User: The target is an acyltransferase from Eubacteriales.

Target sequence: MPMTEDYFRILKEIFGENLGENSIVNAPIQGACIDNVKIGKNVFINSNTLFMARGGITIEDDVQIAANCQLLSNNNDPYER

Starting nanobody, numbered sequentially along the chain: QVQLVESGGGLVQAGDSLTLSCAASGRTFGIRVMGWFRQHPGKEREFVASIRWSSGSTYYADSVKGRFTISRDDVKNMVYLQMNSLKPEDTAVYYCAALTLLRRGGLDSINFYWGQGTQVTVSS

The two are predicted to dock like this:
Amino acid sequence: MPMTEDYFRILKEIFGENLGENSIVNAPIQGACIDNVKIGKNVFINSNTLFMARGGITIEDDVQIAANCQLLSNNNDPYER
Amino acid sequence: QVQLVESGGGLVQAGDSLTLSCAASGRTFGIRVMGWFRQHPGKEREFVASIRWSSGSTYYADSVKGRFTISRDDVKNMVYLQMNSLKPEDTAVYYCAALTLLRRGGLDSINFYWGQGTQVTVSS
Repeated sequence: MPMTEDYFRILKEIFGENLGENSIVNAPIQGACIDNVKIGKNVFINSNTLFMARGGITIEDDVQIAANCQLLSNNNDPYER
Repeated sequence: QVQLVESGGGLVQAGDSLTLSCAASGRTFGIRVMGWFRQHPGKEREFVASIRWSSGSTYYADSVKGRFTISRDDVKNMVYLQMNSLKPEDTAVYYCAALTLLRRGGLDSINFYWGQGTQVTVSS
């Protein structure tokens, strides 16, 4: 990822302490209430993910999510669209 | 939405200098970093230089350190790449890039934006 240090700083700005160790979320990223998203360790979330997280979203350790996914607040299944 | 337009590319000889410009327009207040990448024929894009918008801090790839200088005009949302002591190895399509963060109304977005690219050709 180009400009990696700056990108991770921005990622921490929106996810806070809820971004688990060794996890990455690729841009673009869009969403609502992203501070309600909890991301485990060793998670890879590819580009163009939409996080609609008013009800909370939990992504467990070691999950990989393909590009162009939508994650909705009433569902902890990372593959639901 | 940010649009990036590069200019200043061309054909030069080894040892020459060239200045590239990139104009950002649209929702530019979300810009956090701007930079330059290049793509050699048949290769992937590689990082050249970047500048943090808030601080003006700059970063360079080792292959261009001491020869290239990135600078900005944060009022006009322009970024520049001054390329000195050009070598045939610098021949590439140069792309302007912007990393943005927009946070408003409970909505967040992080995006990368790319320009169309400008060709730089350095003959020996």

Expert: Every structure and outcome here comes from computational prediction, with nothing measured in a lab.

User: True or false: the L107W/I110L variant would outperform the starting design in binding the target.

Expert: True, it is predicted to, and it becomes the incumbent. Both mutations lie in the binder's CDR3. Leu107 packed only against the target's Ala32, whereas the broad Trp ring also covers Gln30, Gly31, Leu50 and Met52. Leu110 keeps the old isoleucine's backbone hydrogen bond to target Ile29 and its hydrophobic contacts, adding Ala27. The wider coverage at 107 plausibly helps, but this trial cannot divide the credit.

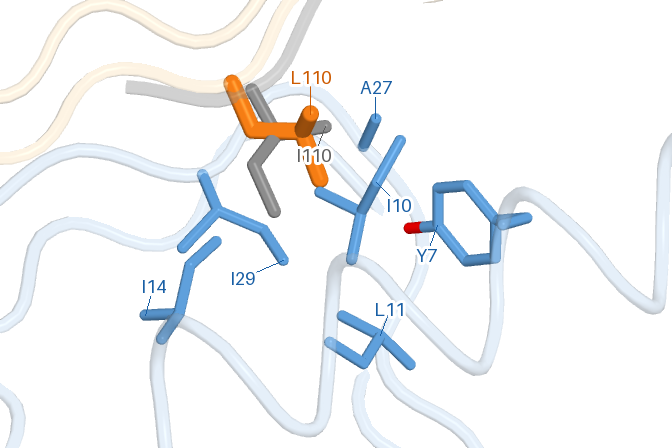
I110L near target Tyr7, Ile10, Ile14, Ala27 and Ile29, with the old side chain gray, the new one orange and target residues blue. Throughout, dashed lines are the polar contacts of just the one model drawn; only those that persist from model to model count as bonds in the text.

User: What does L99F/L101D do to the binder's affinity?

Expert: It sharply lowers predicted affinity, leaving no reliable binding arrangement. In the incumbent, these CDR3 leucines cover a target helix, Leu99 against Tyr7 and Ile10, and Leu101 against Ile10, Glu13 and Ile14. Phenylalanine may be too bulky, while aspartate would put a negative charge beside Glu13 and two oily side chains. Either could be responsible.

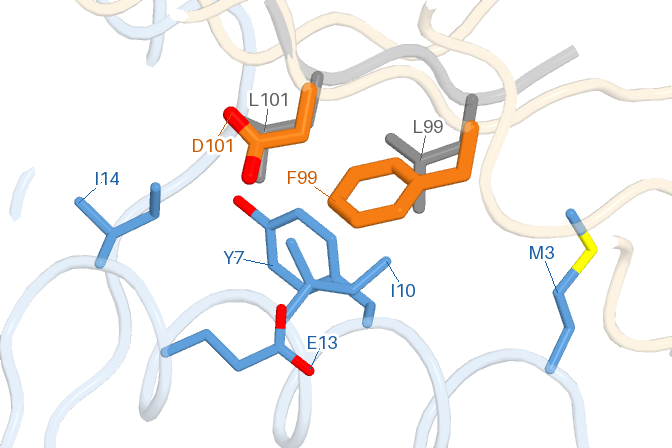
L99F/L101D beside target Tyr7, Ile10, Glu13 and Ile14.

User: A basic question: what does R103L/L110R do to affinity?

Expert: It greatly reduces it in the prediction, and the complex no longer has a dependable structure. Replacing Arg103 in CDR3 removes the side chain that hydrogen-bonds to the backbone of target Glu13. Arginine at 110 would bring a charge among the target's Tyr7, Ile10, Ile14 and Ile29, probably a costly place to bury one.

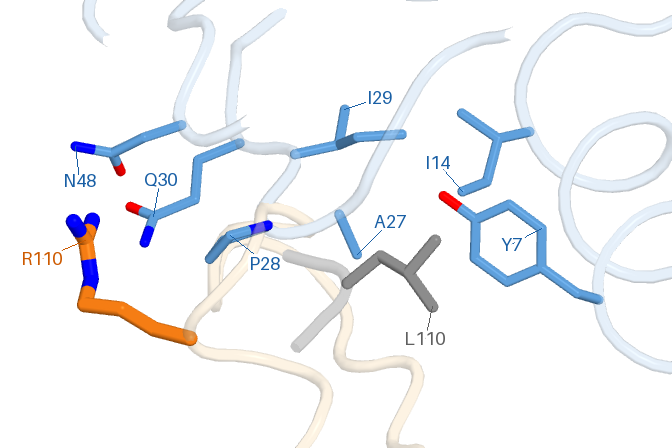
L110R overlaid on the incumbent's pose, near target Tyr7, Ile14, Ala27 and Ile29.

User: Is S50L/W107N/S109L bad news for binding?

Expert: Yes, very bad news for predicted binding, with no trustworthy placement of the binder. Ser50 in CDR2 only grazed the target's Pro2 and Met3, as Ser109 in CDR3 did Ile29 and Gln30. Trading the extensive Trp107 surface for a small polar asparagine is a likely cause, though the new leucines could also interfere.

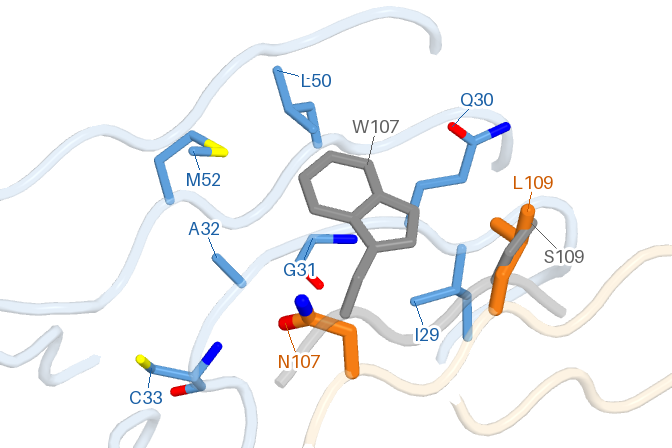
W107N and S109L superimposed on the incumbent's pose, by target Ile29, Gln30, Gly31, Ala32, Leu50 and Met52.

User: Should I expect L99Q/L110I to boost binding?

Expert: No, expect a decline. Gln99 hydrogen-bonds to the backbone of target Met3 and packs against Met3 and Tyr7, but gives up the leucine's contact with Ile10. Ile110 keeps its backbone bond and loses Ala27. A new hydrogen bond may not repay lost hydrophobic packing, although the two mutations' effects are entangled.

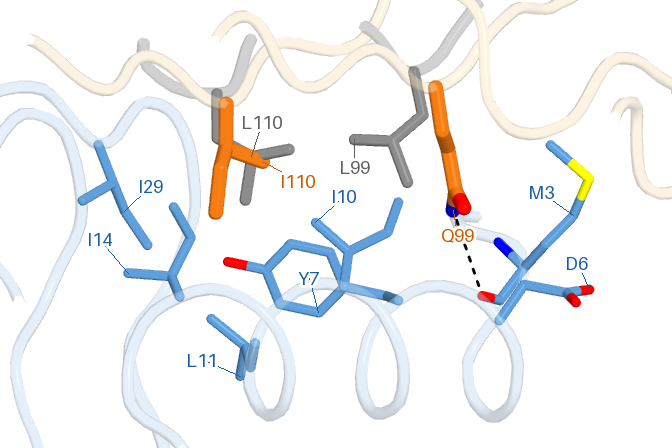
L99Q/L110I among target Met3, Tyr7, Ile10, Ile14 and Ile29.

User: Tighter or looser binding after L110V?

Expert: Tighter, the prediction says, so Val110 is carried forward. Valine keeps the backbone bond to target Ile29 and packs on Ile10 and Ile29, while dropping Tyr7, Ile14 and Ala27. Meanwhile the binder's Leu99 reaches target Asp6, and its Arg103 reaches Ile14. Perhaps the smaller side chain, which also suits an extended backbone, lets the loop settle better.

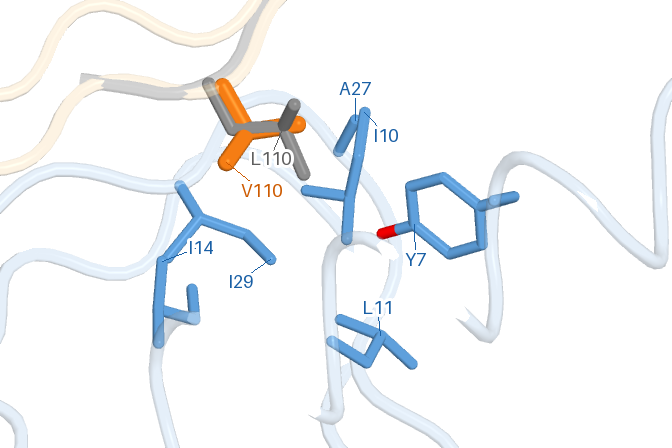
L110V with target Tyr7, Ile10, Ile14, Ala27 and Ile29.

User: True or false: V33A/G106L/F112I would outperform the incumbent.

Expert: True, as modelled, and all three mutations join the incumbent. Ala33 in CDR1 keeps target Asp6 but releases Met3. In CDR3, Leu106 retains the glycine's backbone hydrogen bond to target Cys33 and adds side-chain packing there, while Ile112 touches Ala27 where phenylalanine touched Met3. The added nonpolar contact at Cys33 may help, but no single mutation can claim the gain.

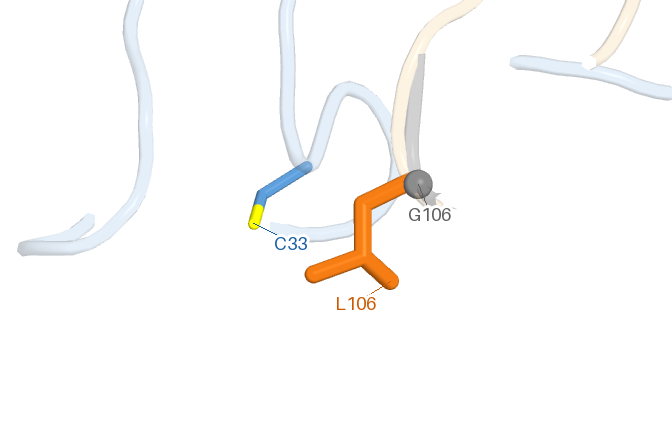
G106L next to target Cys33.

User: How does L101P/L106I change affinity for the target?

Expert: Predicted affinity falls steeply, and no convincing complex forms. The binder's Leu101 lay against target Ile10, Glu13 and Ile14; proline has less reach and constrains the backbone. Isoleucine at 106 branches closer to the backbone than leucine, which might disturb the hydrogen bond to target Cys33.

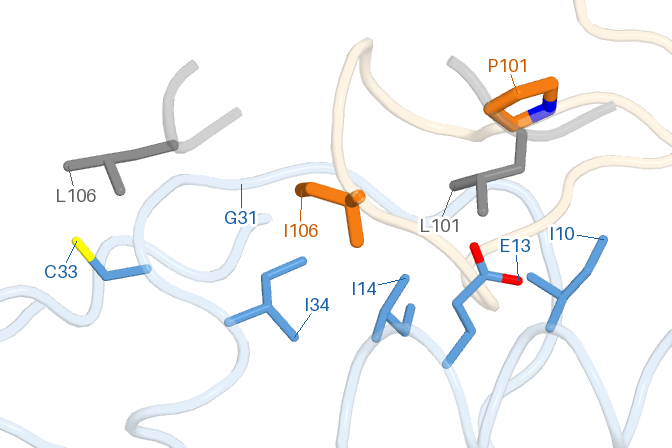
L101P/L106I placed on the incumbent's pose, near target Ile10, Glu13, Ile14 and Cys33.

User: Put simply, what does G35R/W107E do to affinity?

Expert: It reduces computed affinity drastically, with the binder's position left uncertain. Gly35 in CDR1 only brushed target Met3, and there may be no room for arginine. Glutamate at 107 would replace the ring covering target Gly31, Ala32, Leu50 and Met52 with a charge poorly suited to that nonpolar surface.

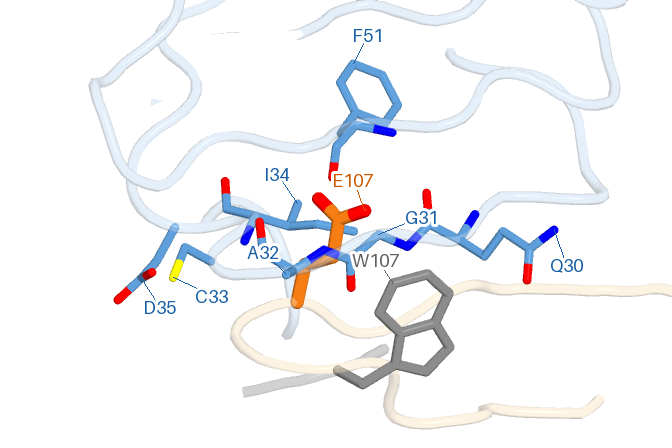
W107E overlaid on the incumbent's pose, beside target Gln30, Gly31, Ala32 and Cys33.

User: Would L99T be bad news for binding?

Expert: Yes, a large loss is predicted, and this mutation alone leaves the binder without a credible placement. Leu99 packed against the target's Asp6, Tyr7 and Ile10. Threonine is shorter and more polar, so it probably cannot fill that space. With the earlier phenylalanine and glutamine variants, this suggests that both shape and hydrophobicity matter here.

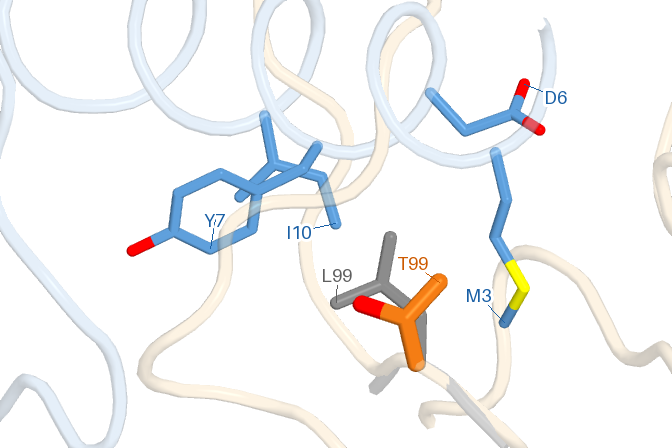
L99T superimposed on the incumbent's pose, by target Met3, Asp6, Tyr7 and Ile10.

User: Should I expect a boost from R52G/R103T/L106A?

Expert: No, expect a steep decline, with no well-defined complex. Arg52 in CDR2 formed a salt bridge with target Asp6, despite the like charge of Arg9 nearby. The binder's Arg103 formed another with Glu13, and its Leu106 packed on Cys33. The mutations remove both salt bridges and shrink a hydrophobic side chain, so their individual costs are unknown.

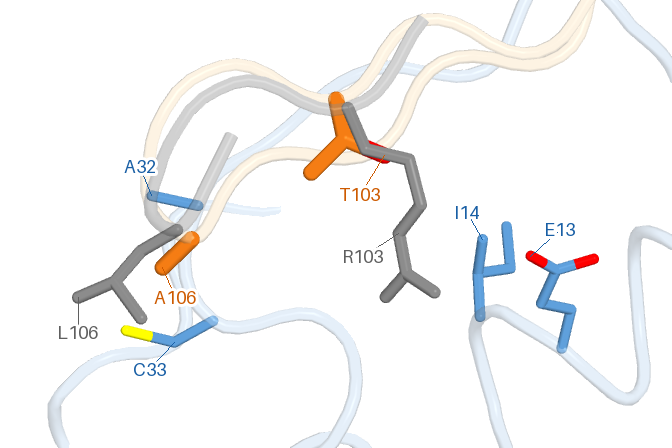
R103T and L106A placed on the incumbent's pose, near target Glu13, Ile14, Ala32 and Cys33.

User: Is binding tighter or looser with R32V/L99R/R103F?

Expert: Far looser in the prediction, which cannot place the binder reliably. Arg32 in CDR1 and Arg103 both formed salt bridges with target Glu13, and neither replacement can. Arginine at 99 would also bring a charge against target Tyr7 and Ile10. The likely problem is charge removed where it had a partner and added where hydrophobic packing is needed.

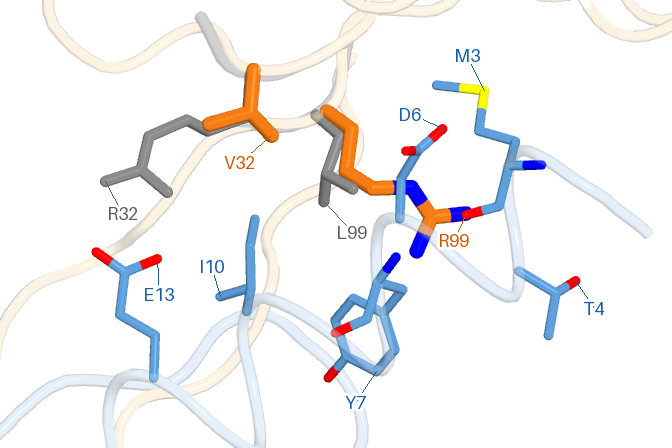
R32V and L99R overlaid on the incumbent's pose, with target Asp6, Tyr7, Ile10 and Glu13.

User: True or false: W107L would bind better than the incumbent.

Expert: False, it is predicted to underperform. Returning to leucine leaves only the contact with target Ala32, giving up Gln30, Gly31, Leu50 and Met52. This isolates the tryptophan's contribution and suggests that hydrophobicity alone is not enough: the patch seems to favor a broad side chain.

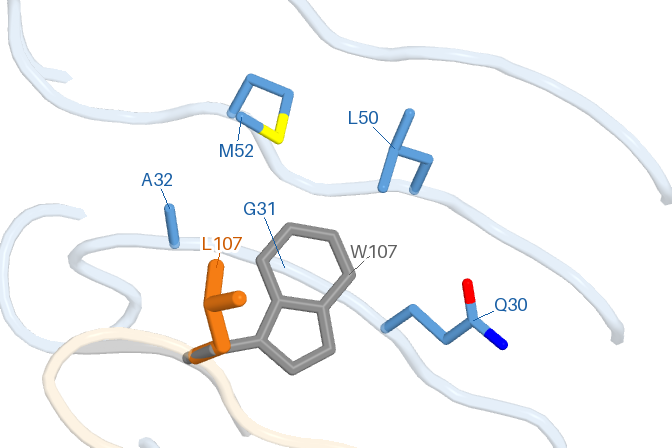
W107L beside target Gln30, Gly31, Ala32, Leu50 and Met52.

User: What does L101Y do to affinity?

Expert: It lowers predicted affinity. Tyrosine packs against the same target residues as leucine, Ile10, Glu13 and Ile14, but the binder's Arg103 loses its salt bridge to Glu13. The larger ring may disrupt that neighboring pair while reaching nothing new itself.

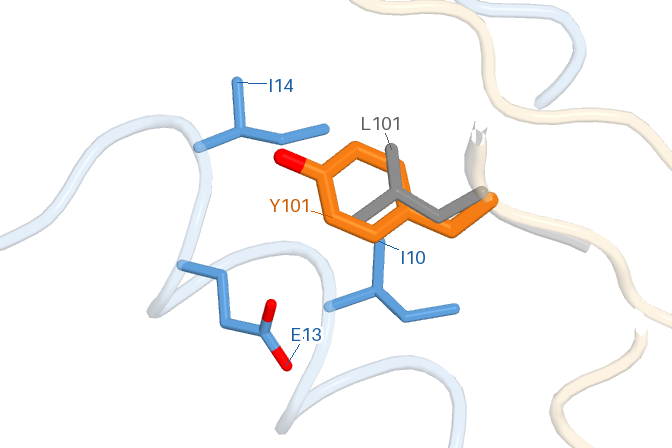
L101Y against target Ile10, Glu13 and Ile14.

User: And what does G35D/V110I do to it?

Expert: It reduces it greatly, according to the prediction. Asp35 just skims target Thr4 where glycine skimmed Met3, and the binder's Ser50 loses its packing on Met3. Ile110 regains target Tyr7 and Ile14. These modest contact changes hardly explain so large a drop. The starting design also had Ile110, so a charge near Met3 is the stronger suspect, though unproven.

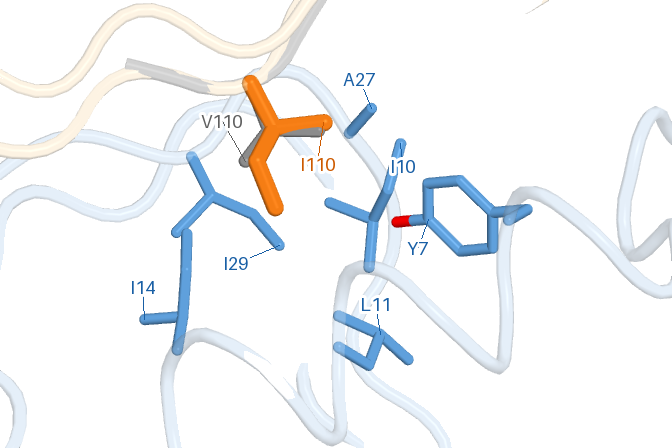
V110I among target Tyr7, Ile10, Ile14 and Ile29.

User: Is S50D/Y59T bad news for binding?

Expert: No, it is predicted to be neither good nor bad, and the incumbent stays. In CDR2, Asp50 packs on target Met3 as serine did, though it sits near the like-charged Asp6. Tyr59 had no consistent target contact, and threonine makes only a glancing one with Glu5. These positions seem fairly tolerant, unless the effects cancel.

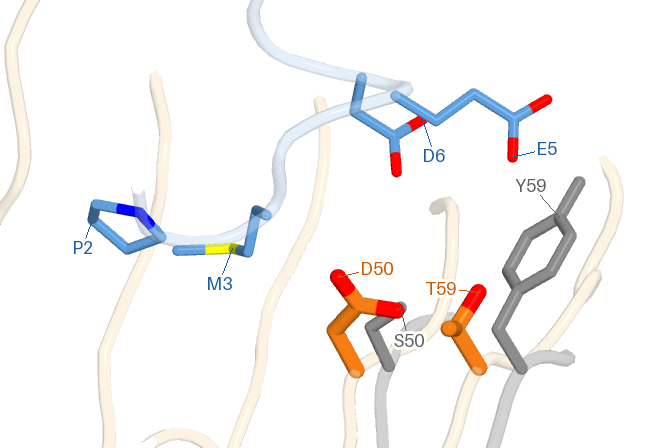
S50D/Y59T near target Pro2, Met3, Glu5 and Asp6.

User: Should I expect D108G/N111G/I112G to boost binding?

Expert: No, expect a large decline, with no dependable arrangement of the complex. In CDR3, Asp108 packed on target Ile14 and made a backbone hydrogen bond to Gly31, Asn111 grazed Pro28, and Ile112 packed on Ala27. Glycines can still form backbone bonds, but they remove the packing and probably make this stretch too flexible.

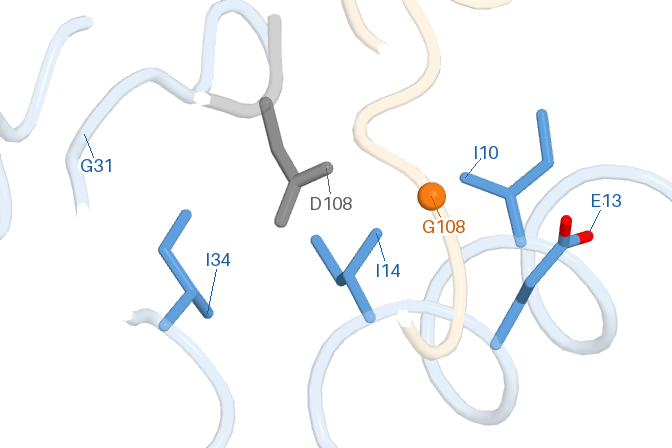
D108G superimposed on the incumbent's pose, by target Ile14, Gly31 and Ile34.

User: Tighter or looser after W107S/D108W/I112W?

Expert: Much looser, as computed. Trp108 keeps the backbone bond to target Gly31 and extends its packing from Ile14 to Ile29, Gln30, Gly31, Ile34 and Phe51. Trp112 adds Met3 to Ala27. Ser107, however, scarcely reaches Gly31 and Ala32. The new contacts apparently cannot replace Trp107, and the added rings may bring strain of their own.

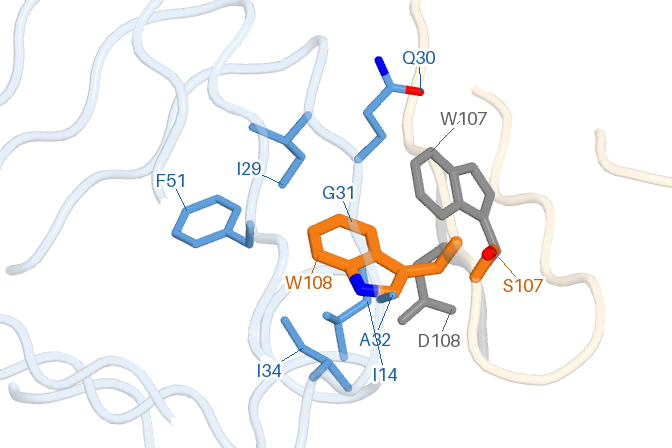
W107S and D108W with target Ile14, Ile29, Gly31, Ala32, Ile34 and Phe51.

User: Which design comes out best, and what does this target want from a binder?

Expert: The best carries V33A/G106L/L107W/I110V/F112I. It is predicted to bind far better than the start, with a confidently modelled interface.

Its sequence: QVQLVESGGGLVQAGDSLTLSCAASGRTFGIRAMGWFRQHPGKEREFVASIRWSSGSTYYADSVKGRFTISRDDVKNMVYLQMNSLKPEDTAVYYCAALTLLRRGLWDSVNIYWGQGTQVTVSS

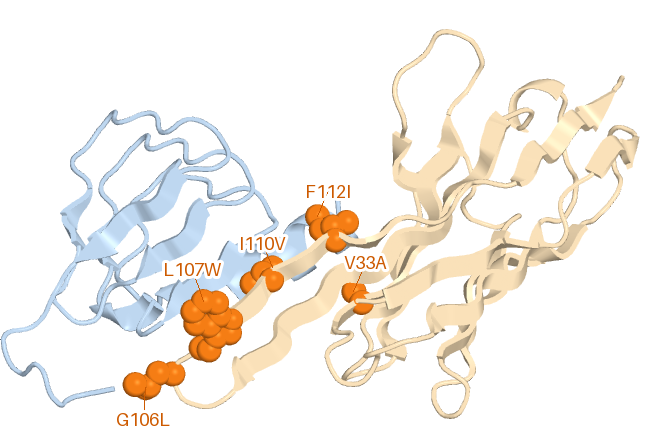
The whole final complex, with the target pale blue, the binder pale orange and side chains that differ from the start as orange spheres.

The predictions favor a CDR3 that pairs with the target's backbone, through binder positions 106, 108 and 110 to Cys33, Gly31 and Ile29, and surrounds those bonds with well-fitted hydrophobic side chains. Single mutations give the clearest evidence: broad tryptophan at 107 over the target's Leu50 and Met52, compact valine at 110, and leucines at 99 and 101 against the helix bearing Tyr7, Ile10 and Ile14.

Ala33, Leu106 and Ile112 are favored as a group. Binder Arg32 and Arg103 pair with target Glu13, and Arg52 with Asp6, so they look worth keeping, though none was changed alone. The framework's Phe37 and Phe47 cover the target's N-terminus.

The predictions argue against polar or charged residues at binder positions 99, 101, 107 and 110, charges at 35, and multiple glycines along the paired stretch, though much of that evidence comes from combined mutations. Extra bulk is no guarantee either: it appears to pay where it covers open target surface without disturbing its neighbors.